A lysine sits at the end of a strand in a bacterial replication initiation protein, just before a short glycine–arginine loop. This basic stretch and a nearby helix bearing two aspartates form the site for a series of antibody Fv variants. All structures and binding outcomes here are computed predictions, and none comes from an assay.

Target sequence: SSTYSIRMYELLQQFRSTGDRTIAIDDFRTMLAVEDKYQQFKDLNKMIIKPAIAELNEKSDLVVTVETIKKGRTVVALHFRFKEDKQIKMTI

Starting antibody: VH: QVQLVQSGAEVKKPGASVKVSCKAFGYTFTEYEIHWVRQAPGQGLEWVGWIWPKNGDINYAQKFQGRVTMTRDTSISTAYMELSRLRSDDTAVYYCARRNFDLRSLDIWGQGTMVTVSS VL: DIQMTQSPSSVSASVGDRVTIACRASESIYKFLNWYQQRPGKAPQLLIYAASNLQSGVPSRFSGSGSGTDFTLTINSLQPEDFATYYCQQDKGPHDTFGGGTKLEIK

In silico complex, binder last:
Amino acid sequence: SSTYSIRMYELLQQFRSTGDRTIAIDDFRTMLAVEDKYQQFKDLNKMIIKPAIAELNEKSDLVVTVETIKKGRTVVALHFRFKEDKQIKMTI
Amino acid sequence: QVQLVQSGAEVKKPGASVKVSCKAFGYTFTEYEIHWVRQAPGQGLEWVGWIWPKNGDINYAQKFQGRVTMTRDTSISTAYMELSRLRSDDTAVYYCARRNFDLRSLDIWGQGTMVTVSS
Amino acid sequence: DIQMTQSPSSVSASVGDRVTIACRASESIYKFLNWYQQRPGKAPQLLIYAASNLQSGVPSRFSGSGSGTDFTLTINSLQPEDFATYYCQQDKGPHDTFGGGTKLEIK
């Protein structure tokens, strides 16, 4: 698994009791240690967010979706929804 | 020259509505958010909400949900804020301001519109 | 919403003094803290953005510092035209919030 998928898994597990979480984009970048990478959201989404979510949905016990929250043309937060899938999946 | 010019002062009775306009000059209106900020006499700044002129998306402070409506007319580069069911504590100067996304700040402010709510 | 607390609420000082105004956020806002100056009867004006960057045309006697939750605005040689109220404002979340303001009075 990629480092970002592991970090995203750990991030989402902190909120497993609620099954959803809105995270400011600046907080998200800090939690994934990507403050200096992919400054445009489209690149962050393409290179990190989408691949990590796909890996989590394929190889982990989570089923995850994400929506963006915008302020004008800027993405300022991400709203994750997730739940545990008790069927057989490898933990990443 | 970049500026925001607001409509003139309003005197309203409790229960009425007011609509304040904010016309943009000297920049591409659809590329910057317009924020609304109010200030009661002798008090601090209170954020009311913003509108994204390109598509009309809005976000309002919780305190104003259900009473405020923000709109715009891109053909005349003008944003509007309407506040309904006015009360005396809505008496304030209402400012519009442009948010510069590179600076993440309100870099251009309108001159303010005084709204007085009295019986 | 992120709460912004300014202190002091007012300060009196003499021309030439060094004045420091504090702003504290209820959670980390990283460097996304702006300062505005509002002279009596006027609209606010952007003074400092991203905690420490001076807006064009702002005199160098103004400086900002801090990150995370604790920020300061410093005026290093107070001038008569600096008589104003100063506000901090955060730009991290979808909702903006302002500090309560600090009124600077010239003795």
């Amino acid at each position: 698994s990629s480092t970002y998928s592991i970090r995203m898994y750990e991030l989402l597990q902190q909120f497993r009791s609620t099954g959803d979480r809105t995270i400011a984009i600046d907080d998200f970048r800090t939690m994934l240690a990507v403050e200096d990478k992919y400054q445009q959201f489209k690149d962050l989404n393409k290179m990190i967010i989408k691949p990590a979510i796909a890996e989590l949905n394929e190889k982990s016990d989570l089923v995850v979706t994400v929506e963006t929250i915008k302020k004008g043309r800027t993405v300022v937060a991400l709203h994750f929804r997730f739940k545990e899938d008790k069927q057989i999946k490898m933990t990443i | 020259q970049v500026q925001l010019v607001q409509s003139g002062a309003e005197v309203k009775k409790p229960g009425a509505s007011v609509k304040v306009s904010c016309k943009a000059f000297g920049y591409t209106f659809t590329e910057y958010e317009i924020h609304w900020v109010r200030q009661a006499p002798g008090q601090g700044l209170e954020w009311v909400g913003w509108i994204w002129p390109k598509n009309g998306d809005i976000n309002y402070a919780q305190k104003f949900q259900g009473r405020v409506t923000m709109t715009r007319d891109t053909s005349i580069s003008t944003a509007y804020m309407e506040l309904s069911r006015l009360r005396s504590d809505d008496t304030a100067v209402y400012y519009c301001a442009r948010r510069n996304f590179d600076l993440r700040s309100l870099d251009i402010w309108g001159q303010g519109t005084m709204v007085t709510v009295s019986s | 919403d992120i709460q912004m607390t300014q202190s002091p609420s007012s300060v009196s000082a003499s021309v030439g003094d060094r004045v420091t105004i504090a702003c504290r956020a209820s959670e980390s806002i990283y460097k996304f803290l702006n300062w505005y100056q509002q002279r009596p009867g006027k609209a606010p004006q952007l003074l400092i953005y991203a905690a420490s960057n001076l807006q064009s045309g702002v005199p160098s006697r103004f400086s900002g510092s801090g990150s995370g939750t604790d920020f300061t605005l410093t005026i290093n040689s107070l001038q008569p035209e600096d008589f104003a109220t100063y506000y901090c404002q955060q730009d991290k979340g979808p909702h903006d919030t302002f500090g309560g303001g600090t009124k600077l009075e010239i003795k």

Numbering runs sequentially along each chain. Antibody residues are marked VH or VL, and unmarked ones, such as that lysine, Lys71, belong to the target. Each design is compared with the parent sequence, meaning the best so far.

## Design 1: VH p.Arg104Gly

VH Arg104 lies in CDR-H3, with unknown contacts because the starting antibody cannot be placed reliably on the target. If glycine is introduced here, binding is predicted to weaken. The variant's placement is also uncertain, so contacts offer no explanation.

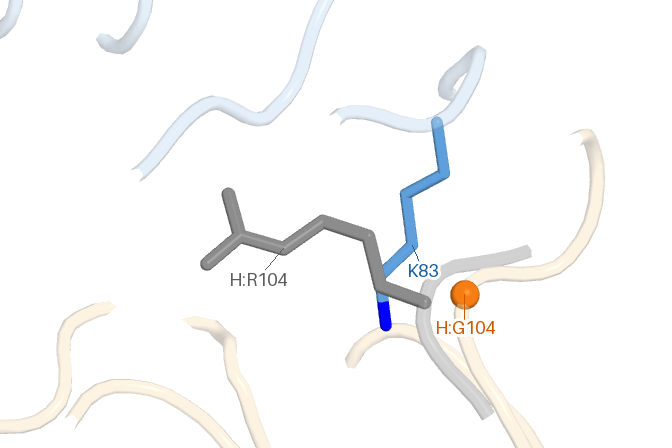
VH p.Arg104Gly with the old binder overlaid on the new pose, showing the old side chain in gray, the new residue in orange and target Lys83 in blue. Each close-up shows one of several predicted models, with close polar atoms joined by dashes; the discussion ignores those that don't recur across predictions.

## Design 2: VH p.Phe101Asp

VH Phe101, also in CDR-H3, likewise has no contacts we can trust. With aspartate in its place, predicted binding is greatly enhanced, and this becomes the parent sequence. The antibody now adopts a defined position, with VH Asp101 hydrogen bonding to Thr74. A small acid probably suits the basic surroundings of Lys71 and Arg73 better than a hydrophobic ring does.

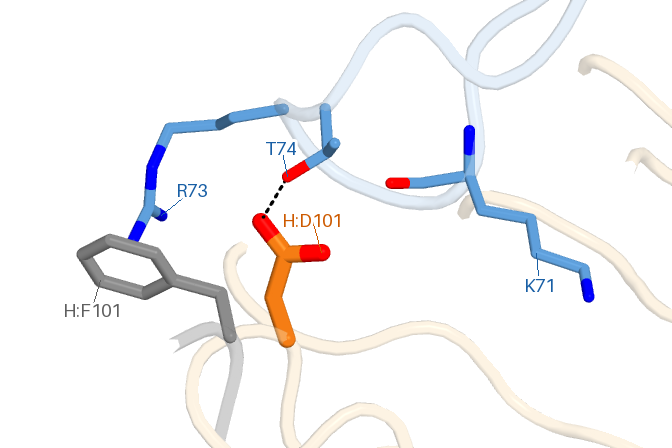
VH p.Phe101Asp beside target Lys71, Arg73 and Thr74.

## Design 3: VH p.Asp101Tyr

Tyrosine replaces the aspartate that bonds to Thr74. For this variant, we'd expect weaker binding than the parent's. The ring rests against Arg73 and Thr74, and VH Arg104 gains a salt bridge to Asp26, but these apparently do not make up for losing the compact acid.

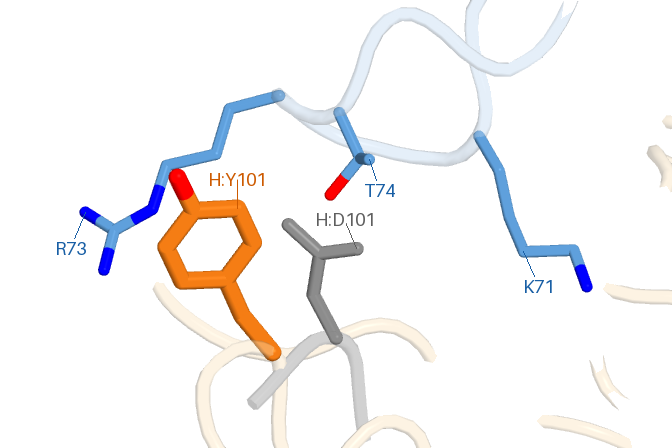
VH p.Asp101Tyr with target Lys71, Arg73 and Thr74.

## Design 4: VL p.Tyr30Asn

VL Tyr30 in CDR-L1 lies against Asp26 on the helix, hydrogen bonding to that residue's backbone and to Asp27 and Thr30. If asparagine is introduced, binding is predicted to weaken sharply. No reliable binding arrangement remains. Asparagine can form hydrogen bonds, but is probably too short to reach the same partners.

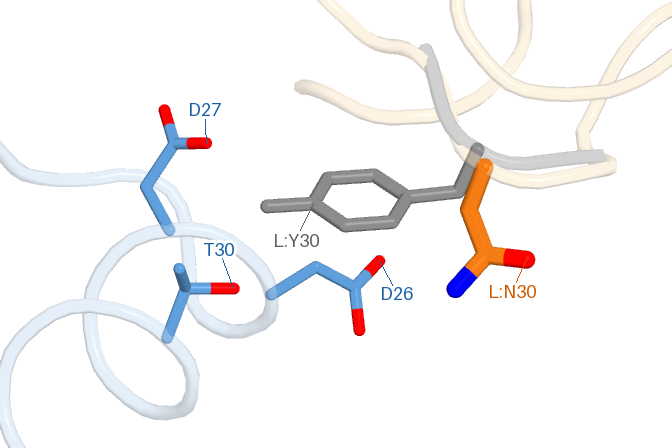
VL p.Tyr30Asn near target Asp26, Asp27 and Thr30.

## Design 5: VL p.Phe32Tyr and p.His95Ser

VL Phe32 in CDR-L1 leans on Asp26, while VL His95 in CDR-L3 has no consistent target contact. With both substitutions applied, predicted binding is enhanced, and both carry forward. VL Tyr32 keeps the packing and adds a hydrogen bond to Asp26, and VL Ser95 only grazes Lys71. The added hydroxyl is a plausible contributor, though the two effects cannot be separated.

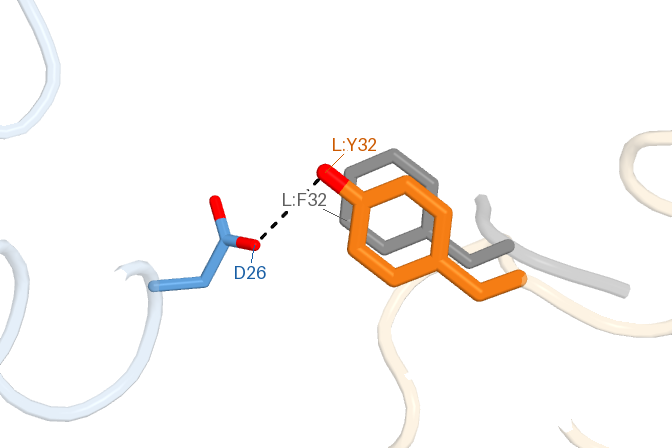
VL p.Phe32Tyr beside target Asp26.

## Design 6: VL p.Gly93Lys

VL Gly93 in CDR-L3 hydrogen bonds to Lys71 through its backbone. For the lysine variant, we'd expect far weaker binding than the parent's. The antibody loses its defined placement, perhaps because a long, positive side chain crowds the loop and repels Lys71.

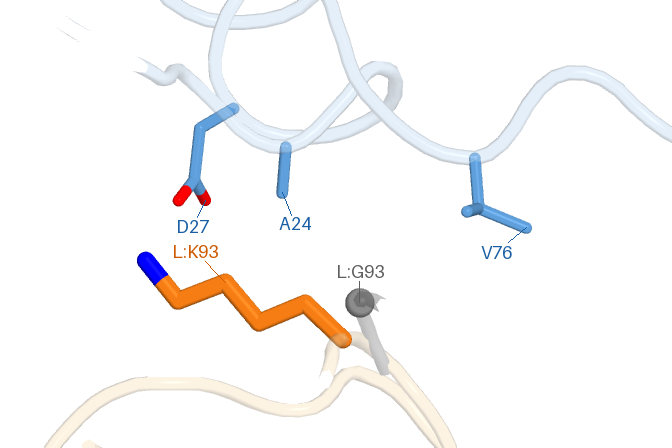
VL p.Gly93Lys overlaid on the parent's pose, with target Ala24, Asp27 and Val76.

## Design 7: VH p.Trp52Tyr and VL p.Lys92Arg

VH Trp52 in CDR-H2 covers Gly72, while VL Lys92 in CDR-L3 touches Ala24 and forms a salt bridge with Asp27. If both substitutions are introduced, binding is predicted to weaken greatly. The new residues keep the same partners, so the contacts do not explain the drop, and neither substitution can be singled out.

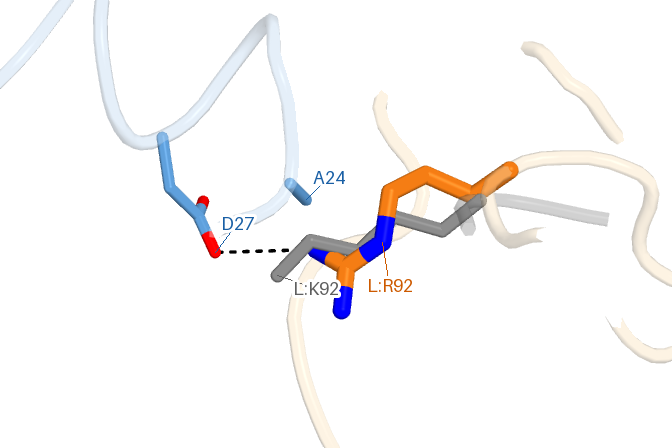
VL p.Lys92Arg with target Ala24 and Asp27.

## Design 8: VH p.Trp50Val

VH Trp50 in CDR-H2 presses against Lys71. With valine there, modelled binding is much reduced. Valine makes no lasting contact with the target, suggesting that the broad indole supplies a surface for the lysine that a short side chain cannot.

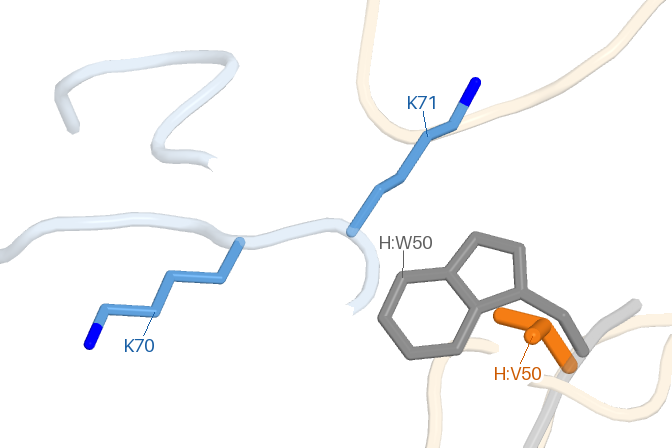
VH p.Trp50Val near target Lys70 and Lys71.

## Design 9: VH p.Arg99Glu

VH Arg99 in CDR-H3 lies against Lys71, bringing two positive charges close. For the glutamate variant, we'd expect far weaker binding than the parent's. Glutamate hardly reaches Lys71, and VH Asp101 trades its hydrogen bond with Thr74 for one with the Arg73 backbone. Arginine's reach and packing seem to matter more here than pairing opposite charges.

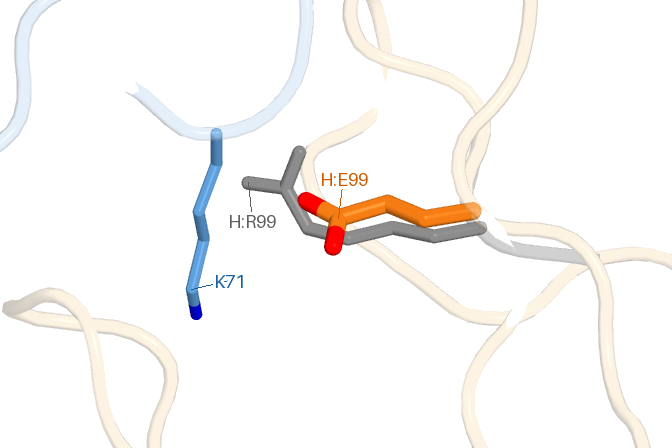
VH p.Arg99Glu beside target Lys71.

## Design 10: VL p.Gly93Val and p.Pro94Ala

VL Gly93 offers its backbone to Lys71, and VL Pro94 sits on a hydrophobic patch of Ile69, Val76 and Ala77. If valine and alanine are introduced, binding is predicted to fall steeply. The complex no longer has a dependable arrangement. Crowding at VL 93 would fit design 6, but reduced packing at VL 94 could also contribute.

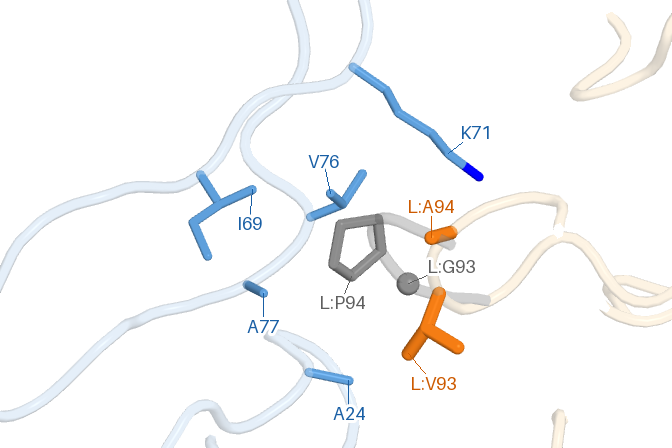
VL p.Gly93Val and p.Pro94Ala overlaid on the parent's pose, with target Ala24, Ile69, Lys71, Val76 and Ala77.

## Design 11: VH p.Asp101Arg

This substitution reverses the charge of VH Asp101, the hydrogen bond partner of Thr74. With it applied, predicted binding is strongly reduced. The new arginine lies against Arg73, where repulsion is likely. Aspartate has now outranked phenylalanine, tyrosine and arginine, consistent with a preference for a small acid.

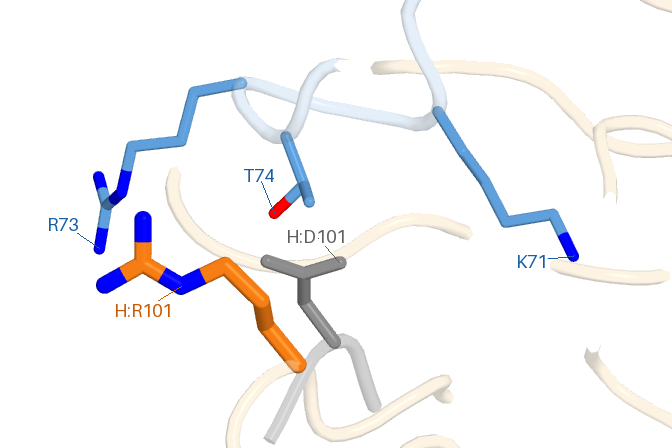
VH p.Asp101Arg with target Lys71, Arg73 and Thr74.

## Design 12: VL p.Tyr30Arg and p.Pro94Leu

VL Tyr30 engages Asp26, Asp27 and Thr30, while VL Pro94 touches Ile69, Val76 and Ala77. For the double variant, we'd expect weaker binding than the parent's.

VL Arg30 forms a salt bridge with Asp26, but sits near the positive Arg29 and lacks tyrosine's hydrogen bonds. VL Tyr32 also loses its hold on Asp26. VL Leu94 contacts Ile69 and Val76, while VH Arg99 bonds to the Lys71 backbone and takes over Thr74 from VH Asp101. Disruption at the helix may be the cost, though this pair alone cannot establish that.

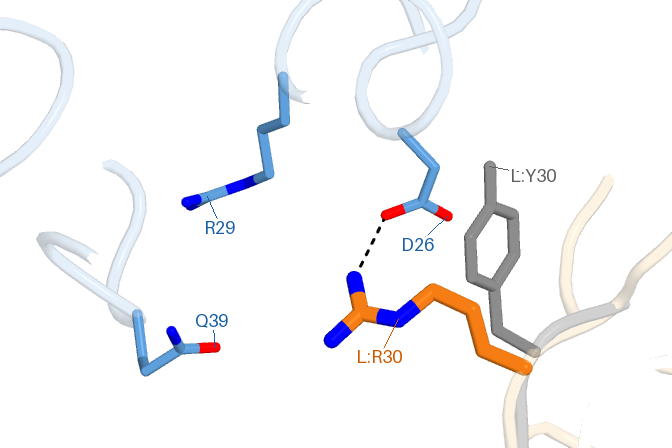
VL p.Tyr30Arg with the old binder overlaid on the new pose, near target Asp26, Arg29 and Gln39.

## Design 13: VL p.Asp91Gln

VL Asp91 in CDR-L3 forms a salt bridge with Lys71. If glutamine is introduced, binding is predicted to weaken greatly. Glutamine still hydrogen bonds to the lysine, which suggests that the negative charge is what counts.

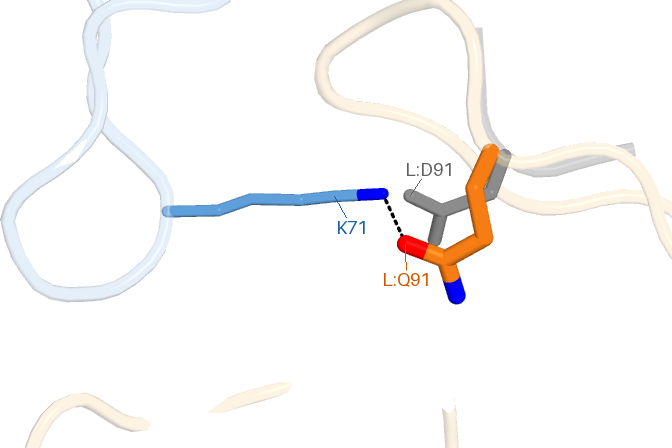
VL p.Asp91Gln beside target Lys71.

## Design 14: VL p.Tyr30Leu

Leucine replaces the tyrosine that bonds to Asp27, Thr30 and the Asp26 backbone. With this substitution applied, modelled binding is reduced. Leucine still rests on Asp26 but makes none of those hydrogen bonds, so packing alone appears to be an incomplete replacement.

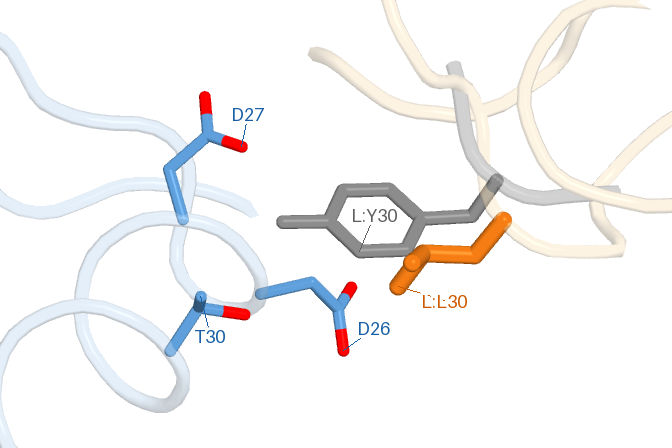
VL p.Tyr30Leu with target Asp26, Asp27 and Thr30.

## Design 15: VL p.Pro94Leu

VL Pro94, which touches Ile69, Val76 and Ala77, now changes on its own. For the leucine variant, we'd expect stronger binding, and it becomes the parent sequence.

Leucine keeps contact with Ile69 and Val76. VH Arg99 again gains hydrogen bonds to Thr74 and the Lys71 backbone, while VH Asp101 releases Thr74 and VL Lys92 leaves Ala24. A more flexible hydrophobic residue may let the loops settle more favorably. The result also points to VL Arg30 as the liability in design 12, and suggests that Thr74 need not bond specifically to VH Asp101.

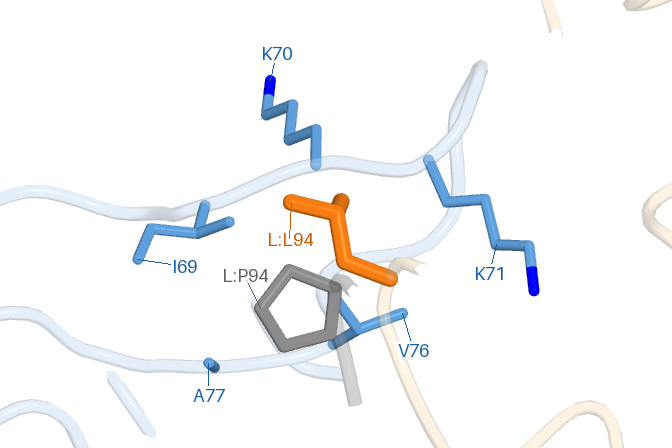
VL p.Pro94Leu among target Ile69, Lys70, Lys71, Val76 and Ala77.

## Design 16: VL p.Ser95Tyr

VL Ser95 only brushes Lys71. If tyrosine is introduced, binding is predicted to weaken. The ring finds no consistent target partner, VH Arg99 loses its new hydrogen bonds, and Thr74 returns to VH Asp101. Bulk here may act indirectly by shifting neighboring loops.

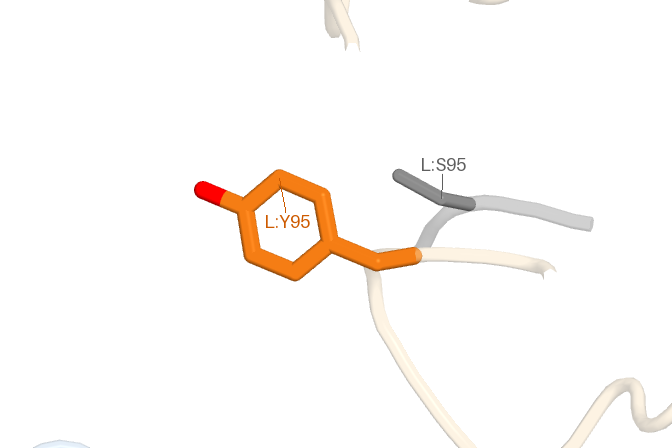
VL p.Ser95Tyr, with no target residue close enough to draw.

## Design 17: VH p.Arg104Lys and VL p.Asp91Gly

VH Arg104 lightly touches Thr74 and Val76, while VL Asp91 pairs with Lys71. With both substitutions applied, predicted binding is greatly reduced, and the antibody's position becomes uncertain. Loss of the salt bridge would fit design 13, although the VH substitution may share responsibility.

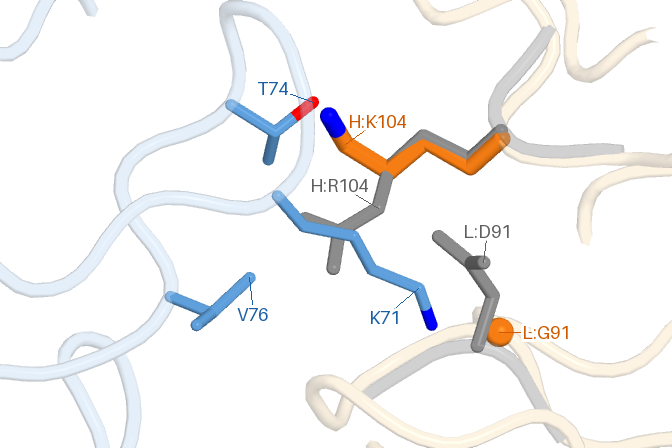
VH p.Arg104Lys and VL p.Asp91Gly overlaid on the parent's pose, with target Lys71, Thr74 and Val76.

## Design 18: VH p.Arg99Leu

VH Arg99 now lies along Lys71 and hydrogen bonds to its backbone and to Thr74. For the leucine variant, we'd expect far weaker binding than the parent's. No trustworthy placement emerges. Like glutamate, leucine probably lacks the length and hydrogen bond donors that suit this position.

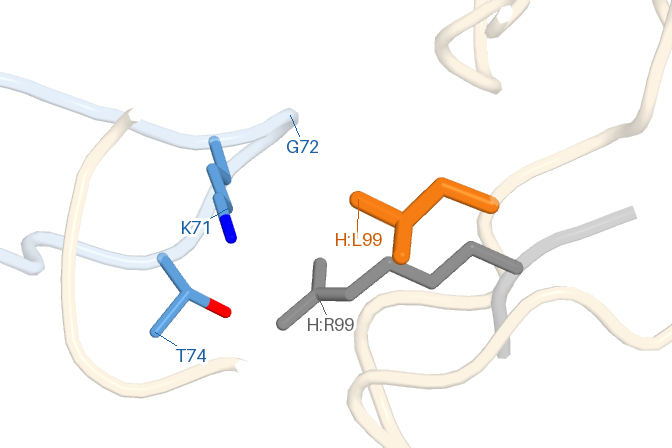
VH p.Arg99Leu near target Lys71, Gly72 and Thr74.

## What the target wants

Design 15 is the best overall, combining VH p.Phe101Asp with VL p.Phe32Tyr, p.Pro94Leu and p.His95Ser. It is predicted to bind far better than the start, with moderate confidence in the modelled interface.

Final antibody: VH: QVQLVQSGAEVKKPGASVKVSCKAFGYTFTEYEIHWVRQAPGQGLEWVGWIWPKNGDINYAQKFQGRVTMTRDTSISTAYMELSRLRSDDTAVYYCARRNDDLRSLDIWGQGTMVTVSS VL: DIQMTQSPSSVSASVGDRVTIACRASESIYKYLNWYQQRPGKAPQLLIYAASNLQSGVPSRFSGSGSGTDFTLTINSLQPEDFATYYCQQDKGLSDTFGGGTKLEIK

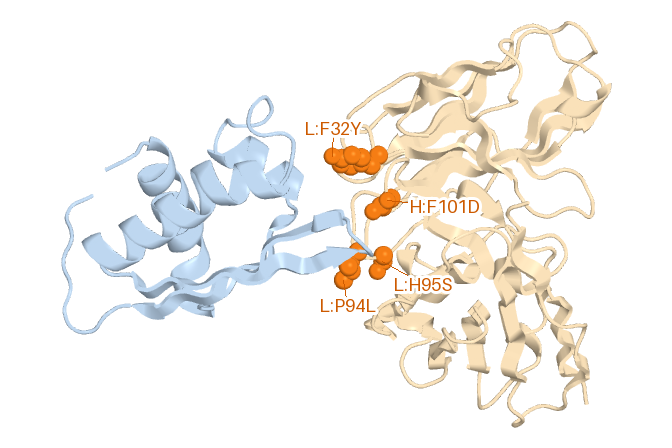
The whole final complex, with the target in pale blue, the antibody in pale orange and side chains that differ from the start as orange spheres.

The predictions favor surrounding Lys71. VL Asp91 and VL Asp96 supply salt bridges, VL Gly93 offers its backbone, and VH Trp50 and VH Arg99 provide packing, with the arginine also bonding to Thr74. Beside Arg73, they favor a small acid at VH 101. VH Glu31, VH Glu33 and VH Trp52 also contact the Gly72–Arg73 loop, though none is tested alone.

At the acidic helix, the favored arrangement has hydrogen-bonding tyrosines at VL 30 and VL 32, with VL Lys92 pairing with Asp27. Over Ile69 and Val76, the predictions prefer leucine at VL 94, next to a small residue at VL 95.

They argue against adding a side chain at VL 93, removing the charge at VL 91, shrinking VH Trp50 or VH Arg99, replacing VL Tyr30, and placing a bulky or positive residue at VH 101.